Researcher: The target is an archaeal NifU family protein, or possibly one domain of it.

Target sequence: MTATMDAQINKALDQVRQYLRVDGGDIQFVSYDAGKGEVAVRLKGHCAGCMHAQATLKNLVEQGLKEMLGEDKIKKVVNVM

Starting binder, 88 residues: PSFEEELERIEREAERARSREEFLRLGRLLYRRVRRLFRRRGLERELRRKYRRFRRQVRRIPASELVLIRMSLYMFIILVDNIWERAQ

Predicted complex (target, then binder):
């Protein structure tokens, strides 16, 4: 476990990204605040303009990152525009 | 068939699936196919927890939002794969 937290998050998001692309979506890693455990992402593509779909997708990603990287490290994912 | 082959098969079927029922069936199929392997490594409880969360997520998403339901199945696939990789 020598990779930075930013690198670990982006690697986890690569797994998510490959599947988002099946439906014309994408996700960009923006930043990680280690003090808050907060990951900022930018949701892109097909469903980016739908508030309900964005909220649901953000919650799926948040839960996924918690399970992949640990709830001690990942507290919240926020979608920035 | 290998673990990777099972995952790839589910991934391909997920691309073609067009209903909530089909996605739930695929998630159940994946769960059933890997359950024994995970049990032998003491990971069945964790696997079952992921599977139950997947089902809850799918039930909360409107049936018309098939893209989001498909993504729920893909997330389950990712998590199953990650557990498997840790156990190797």

What is the site like?

Modeller: It is helical, with a hydrophobic patch around the target's Val16, Tyr19, Leu20, Leu57 and Leu60, and acids at Asp23 and Glu67. The binder meets it mainly through helix 4. All structures and binding effects here are computed, and none has been tested experimentally. Each trial is compared with the reference, the best design so far, which changes only when I say so. Replaced residues are the binder's, and the partners they touch are the target's.

Researcher: The first trial, in helix 4, puts serine in place of Leu68, which touches Ala53, Thr56 and Leu57; leucine in place of Arg70, salt-bridged to Asp23; and isoleucine in place of Leu79, against Glu67. Would you expect a looser hold?

Modeller: Yes, the predicted hold is far looser, with no reliable placement. Giving up both hydrophobic bulk and a charge pair may be responsible.

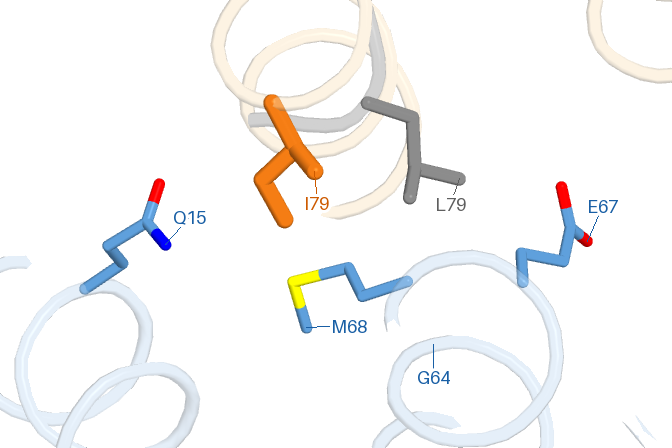
Isoleucine in place of Leu79, overlaid on the reference near Glu67 and Met68, with the old side chain gray, the new orange and the target blue. Each close-up shows one of several predicted models, with close polar atoms joined by dashes; the text follows the consensus of the predictions, so the two can differ.

Researcher: Classify arginine in place of loop residue Pro62, which grazes His52; lysine in place of Arg70, paired with Asp23; and arginine in place of Tyr74, against Tyr19: enhancing, neutral or detrimental?

Modeller: Strongly detrimental, as modelled. Both new helix 4 residues pair with Asp23, and Arg74 hydrogen-bonds to Tyr19's backbone, but the binder's Met75 loses Val16 and its Ile78 loses Met68. Polar gains apparently cannot repay lost packing.

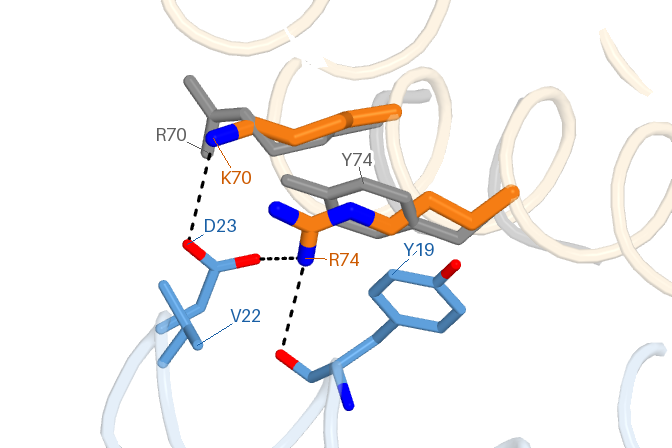
Arginine in place of Tyr74 and lysine in place of Arg70, near Tyr19 and Asp23.

Researcher: Next come glycine in place of helix 3's Arg53, which meets Gln63 and Glu67; methionine in place of Leu68, beside Thr56; tyrosine in place of Ser72, grazing Leu60; and phenylalanine in place of Tyr74, against Tyr19. Does affinity fall?

Modeller: Yes, predicted affinity falls sharply, and the docking is uncertain. Glycine removes a salt bridge and may destabilize its helix, while tyrosine may crowd Leu60.

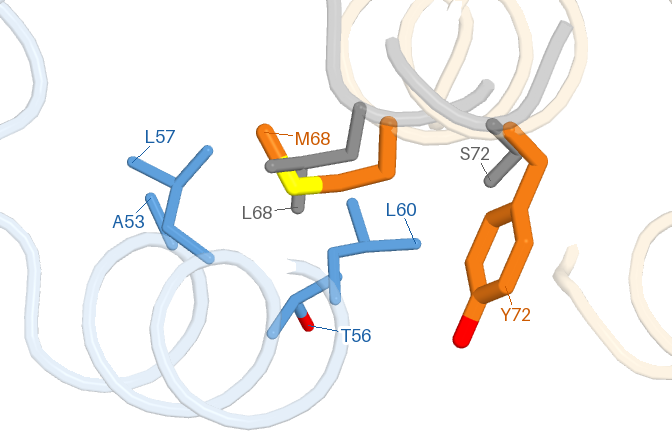
Methionine in place of Leu68 and tyrosine in place of Ser72, near Thr56 and Leu60.

Researcher: What happens with arginine in place of helix 3's Lys50, paired with Glu67; methionine in place of loop residue Ile61, against Thr56; valine in place of Tyr74, against Tyr19; and glutamate in place of Asn82, against Met68?

Modeller: Predicted binding drops steeply, with no dependable arrangement. Valine may be too short to cover Tyr19.

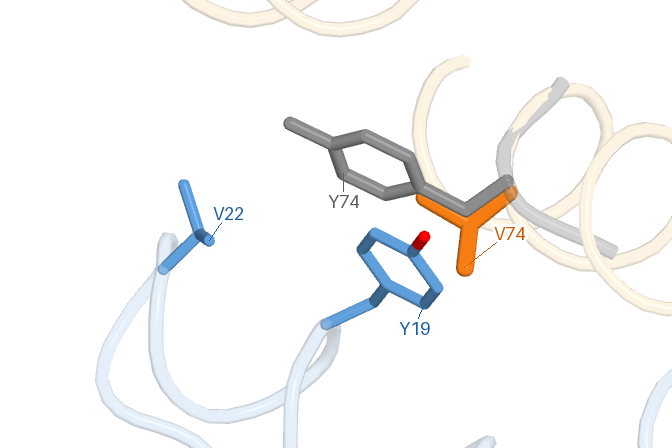
Valine in place of Tyr74, overlaid on the reference near Tyr19 and Val22.

Researcher: Take phenylalanine in place of Tyr31, valine in place of Leu43 and leucine in place of Ile83, in helices 2, 3 and 4, all without steady target contact. True or false: binding strengthens.

Modeller: True, predicted binding improves, and this becomes the reference. The new residues also lack steady partners, so the contacts don't explain the gain.

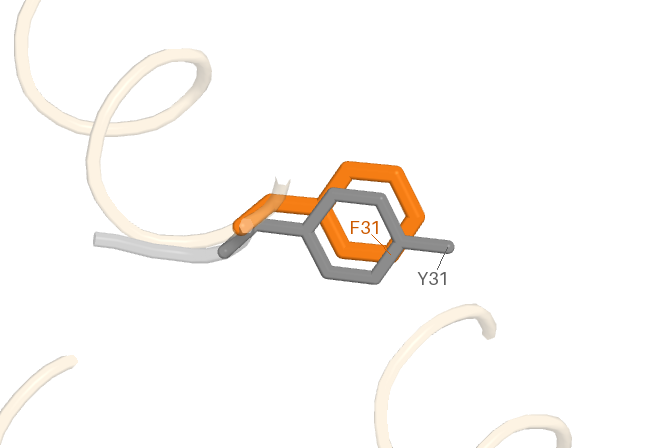
Phenylalanine in place of Tyr31, with no target residue close enough to draw.

Researcher: Would you expect loosening from arginine in place of helix 1's Glu15, grazing Val22; phenylalanine in place of Tyr74, against Tyr19; and isoleucine in place of both Leu73 and Leu83, which lack steady partners?

Modeller: Yes, the modelled hold loosens greatly, even though Phe74 adds contact with Val22. Perhaps the beta-branched isoleucines suit helix 4 less well than leucines.

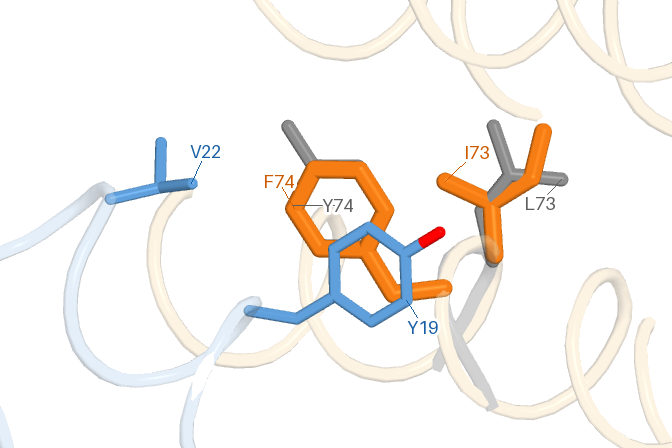
Phenylalanine in place of Tyr74 and isoleucine in place of Leu73, near Tyr19 and Val22.

Researcher: Classify isoleucine in place of helix 1's Glu11, hydrogen-bonded to Tyr19; glutamine in place of Lys50, paired with Glu67; and leucine in place of Ile78, nestled among Gln15, Val16, Tyr19 and Met68.

Modeller: Severely detrimental in the prediction, which finds no convincing fit. Removing polar anchors while reshaping an enclosed side chain is a plausible cause.

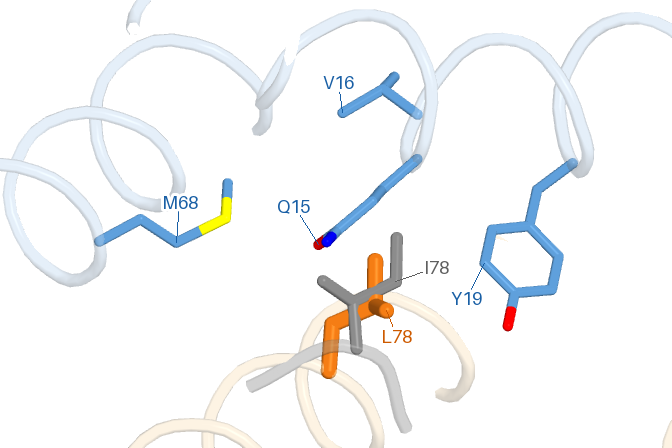
Leucine in place of Ile78, near Gln15, Val16, Tyr19 and Met68.

Researcher: Is affinity reduced by arginine in place of Glu15, grazing Val22; arginine in place of Lys50, paired with Glu67; and alanine in place of Ser72, grazing Leu60?

Modeller: No, predicted affinity stays about level. Arg15 rests against Val22 and Ala72 against Leu60, while Arg50 keeps the salt bridge, so the changes seem tolerated.

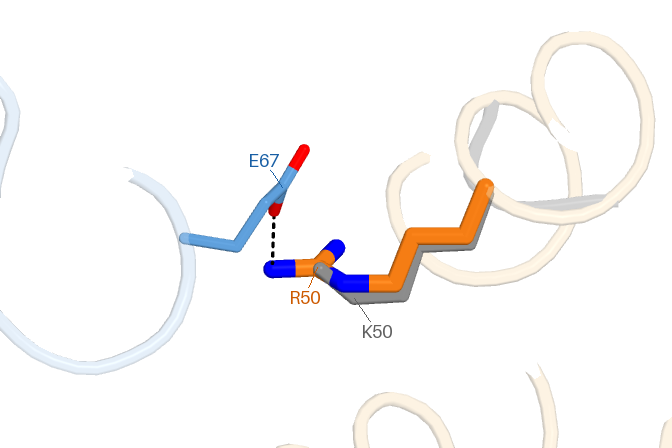
Arginine in place of Lys50, near Glu67.

Researcher: What follows from valine in place of Ile61, against Thr56; histidine in place of Ile78, in its niche by Val16; and leucine in place of Asn82, brushing Met68?

Modeller: Computed binding decreases greatly, and the binder's position is uncertain. A polar ring probably suits that largely hydrophobic niche poorly.

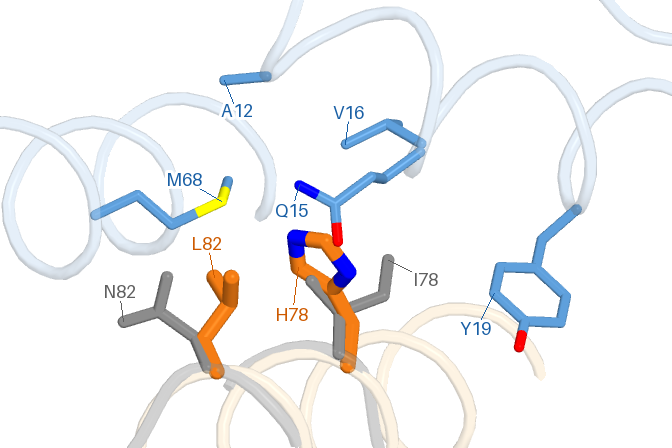
Histidine in place of Ile78 and leucine in place of Asn82, overlaid on the reference near Val16 and Met68.

Researcher: Consider tyrosine in place of Val67 and histidine in place of Arg70, both at Asp23, with alanine in place of Leu79, against Gly64 and Glu67. True or false: binding strengthens.

Modeller: False; predicted binding is far weaker, and the binder docks differently. Tyr67 meets Leu60, Gln63 and Gly64, His70 meets Leu60, and Ala79 grazes Asp23. Losing the salt bridge may help unseat the helix.

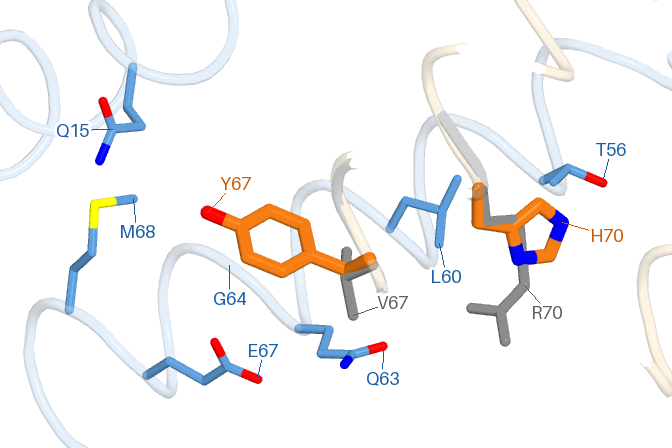
Tyrosine in place of Val67 and histidine in place of Arg70, near Leu60, Gln63 and Gly64, with the reference overlaid on the new pose.

Researcher: Would you expect loosening from asparagine in place of Arg53, paired with Glu67; methionine in place of Tyr74 and phenylalanine in place of Ile77, respectively against and grazing Tyr19; and histidine in place of Ile78, by Val16?

Modeller: Yes, the expected hold is much looser, with no trustworthy placement. Histidine in the niche is again suspect, as is the lost charge pair.

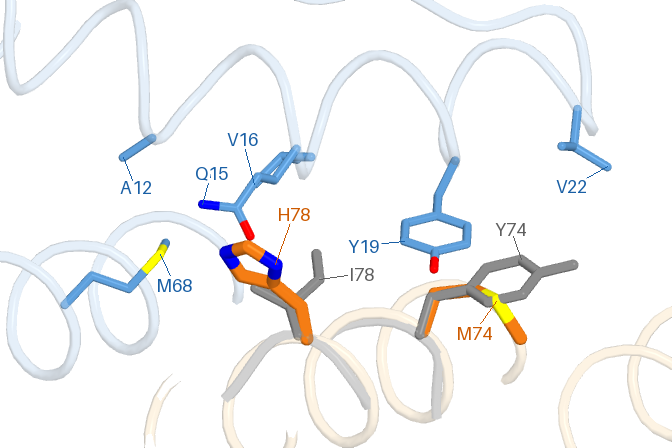
Histidine in place of Ile78 and methionine in place of Tyr74, overlaid on the reference near Val16 and Tyr19.

Researcher: Classify arginine in place of helix 1's Glu13, without a steady partner; asparagine in place of helix 3's Gln57, against Leu60; and phenylalanine in place of Tyr74, against Tyr19.

Modeller: Enhancing, by prediction, and this becomes the reference. Asn57 keeps Leu60, Phe74 spans Tyr19 and Val22, and the binder's Arg49 gains a salt bridge to Glu67. These gains may all help, but phenylalanine also appeared in poor variants, so it cannot take sole credit.

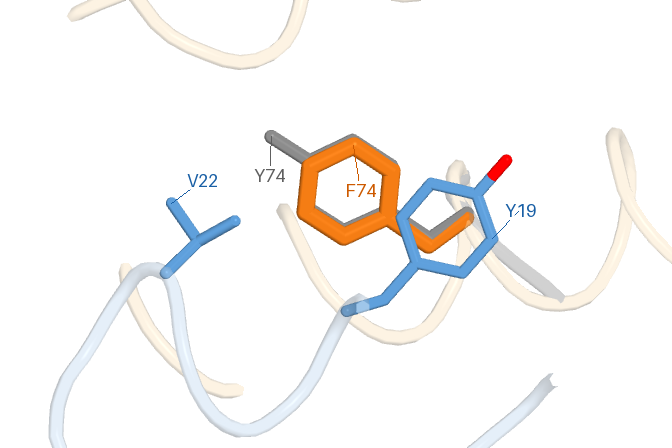
Phenylalanine in place of Tyr74, near Tyr19 and Val22.

Researcher: Is affinity reduced by proline in place of Leu68, against Ala53 and Thr56; phenylalanine in place of Met75, against Val16; and valine in place of Ile77, grazing Tyr19?

Modeller: No, modelled affinity is about the same. Proline keeps both partners and Phe75 adds Leu60, Val61 and Gly64, but the binder's Met71 shifts off Leu60 and its Ile78 leaves Met68. Gains and losses may cancel.

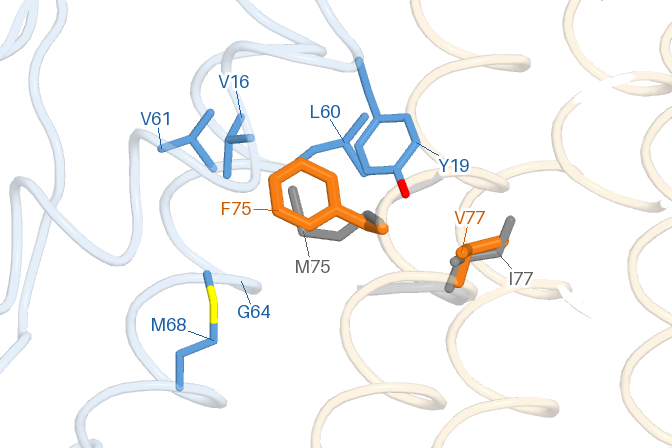
Phenylalanine in place of Met75 and valine in place of Ile77, near Val16, Tyr19 and Leu60.

Researcher: What happens with tryptophan in place of Arg53, against Gln63; threonine in place of Leu68, against Ala53 and Thr56; and tryptophan in place of Phe74, across Tyr19 and Val22?

Modeller: Predicted binding falls substantially. Trp53 adds Leu60, but Thr68 loses Ala53, Trp74 loses Val22, and the binder's Arg49 parts from Glu67. The bulky rings may disturb the fit.

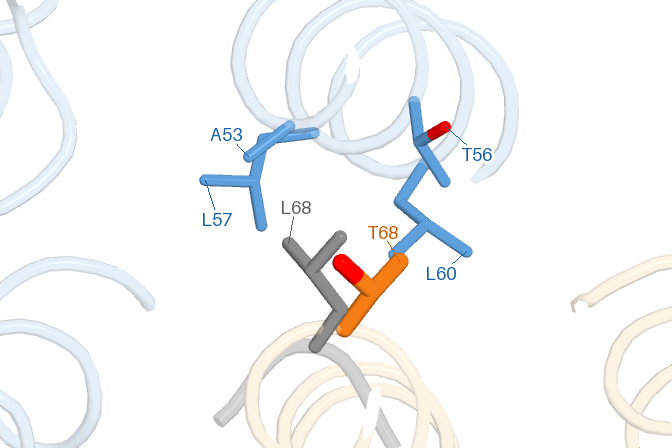
Threonine in place of Leu68, near Ala53 and Thr56.

Researcher: Take valine in place of Arg70, paired with Asp23; methionine in place of Ile77, grazing Tyr19; and tyrosine in place of Ile78, by Val16. True or false: binding strengthens.

Modeller: False; computed binding is much weaker, without a credible arrangement. Valine cannot pair with Asp23, and tyrosine may overfill the niche.

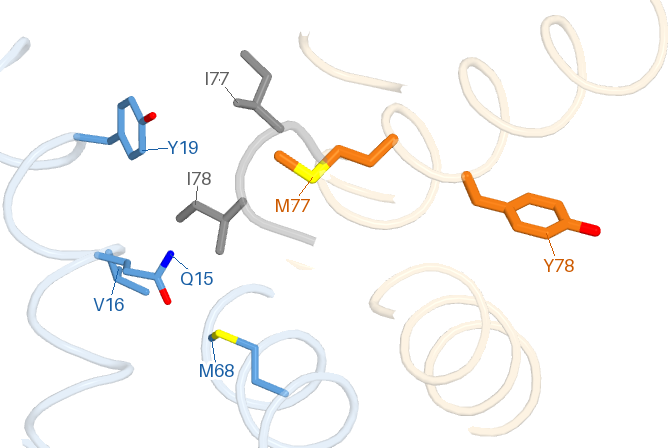
Tyrosine in place of Ile78 and methionine in place of Ile77, overlaid on the reference near Val16 and Tyr19.

Researcher: Would you expect loosening from isoleucine in place of both Arg49 and Arg70, paired with Glu67 and Asp23 respectively, and valine in place of Phe74, across Tyr19 and Val22?

Modeller: Yes, the predicted hold loosens drastically, and the docking is unresolved. Removing these charges along with the aromatic ring probably leaves too little to orient the binder.

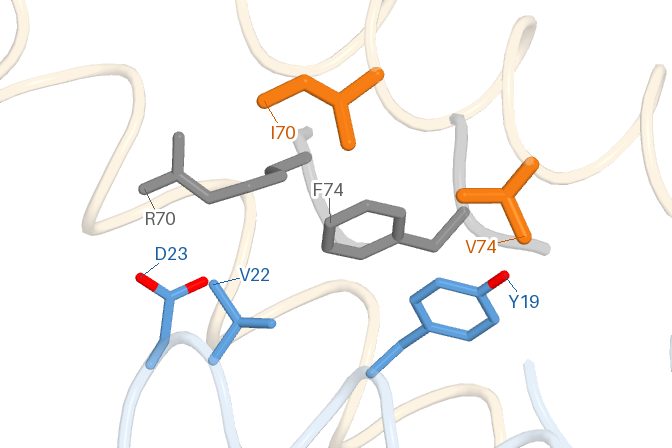
Valine in place of Phe74 and isoleucine in place of Arg70, overlaid on the reference near Tyr19 and Asp23.

Researcher: Classify aspartate in place of Asn57, against Leu60; alanine in place of Leu79, against Glu67; and asparagine in place of Asp81, brushing Gln15.

Modeller: Heavily detrimental, as modelled. Asp57 loses steady contact, and although Ala79 still meets Glu67, the binder's Met75 and Ile78 both leave Val16. Charge beside Leu60 and lost bulk at position 79 may shift the interface.

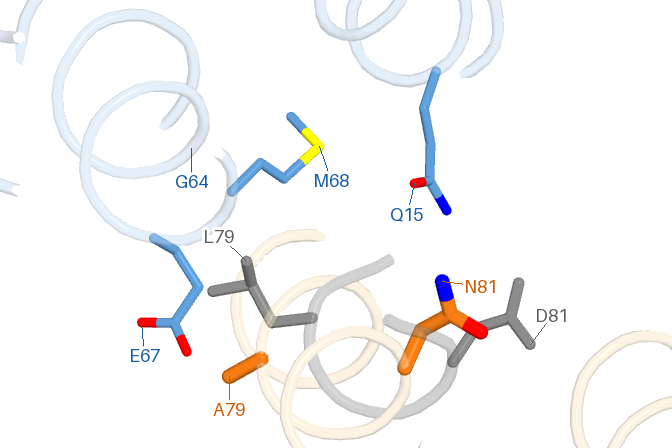
Alanine in place of Leu79 and asparagine in place of Asp81, near Gln15 and Glu67.

Researcher: Is affinity reduced by isoleucine in place of Glu15, against Val22; glutamine in place of helix 3's Glu46, without a steady partner; leucine in place of Lys50, paired with Glu67; and alanine in place of Ser72, grazing Leu60?

Modeller: No, predicted affinity rises, making this the reference. Ile15 meets Val22, Ala72 meets Leu60, Leu50 lies along Glu67, and the binder's Leu79 gains Met68. Hydrophobic matching probably helps, while the binder's Arg49 and Arg53 still balance Glu67's charge.

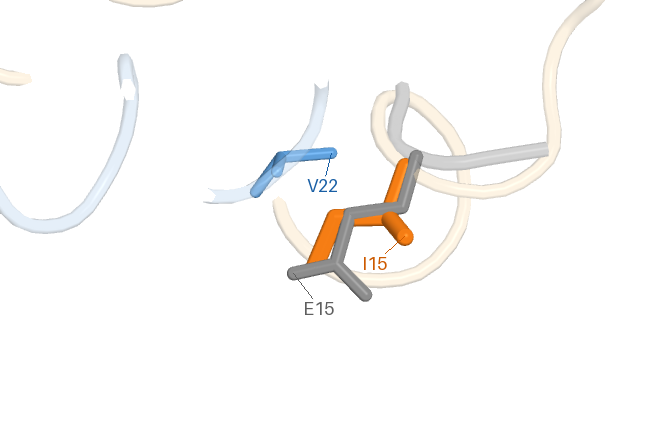
Isoleucine in place of Glu15, near Val22.

Researcher: Which design is best overall?

Modeller: That last one, which combines the replacements from the fifth, twelfth and eighteenth trials. It is predicted to bind far better than the start, with a confidently modelled interface.

Final sequence: PSFEEELERIERRAIRARSREEFLRLGRLLFRRVRRLFRRRGVERQLRRLYRRFRRNVRRIPASELVLIRMALFMFIILVDNLWERAQ

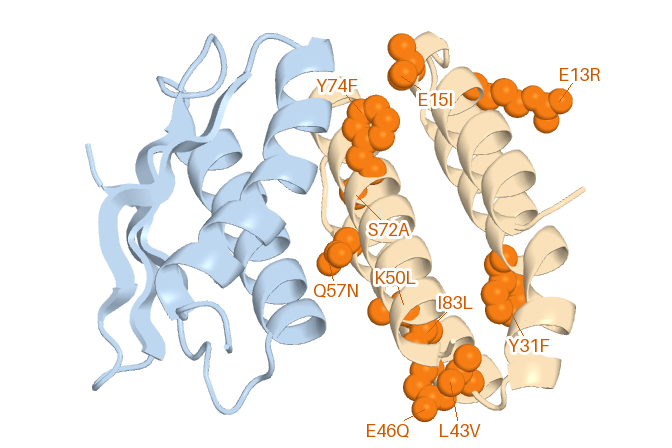
The final complex, with the target pale blue, the binder pale orange and side chains that differ from the start as orange spheres.

Researcher: So what does this target want from a binder?

Modeller: The predictions favor a hydrophobic face on helix 4: Met71 against Tyr19, Leu20, Leu57 and Leu60; Phe74 across Tyr19 and Val22; Met75 against Val16; and Ile78 in its niche, flanked by Leu68, a small Ala72 and Leu79. Around that face, they favor the binder's Arg70 pairing with Asp23, its Arg49 and Arg53 with Glu67, and its Glu11 hydrogen-bonding to Tyr19.

They disfavor replacing the binder's Arg53, Arg70 or Ile78, shrinking its Leu79, or putting anything but phenylalanine or tyrosine at its position 74. Since replacements always came in groups, each of those warnings is an inference.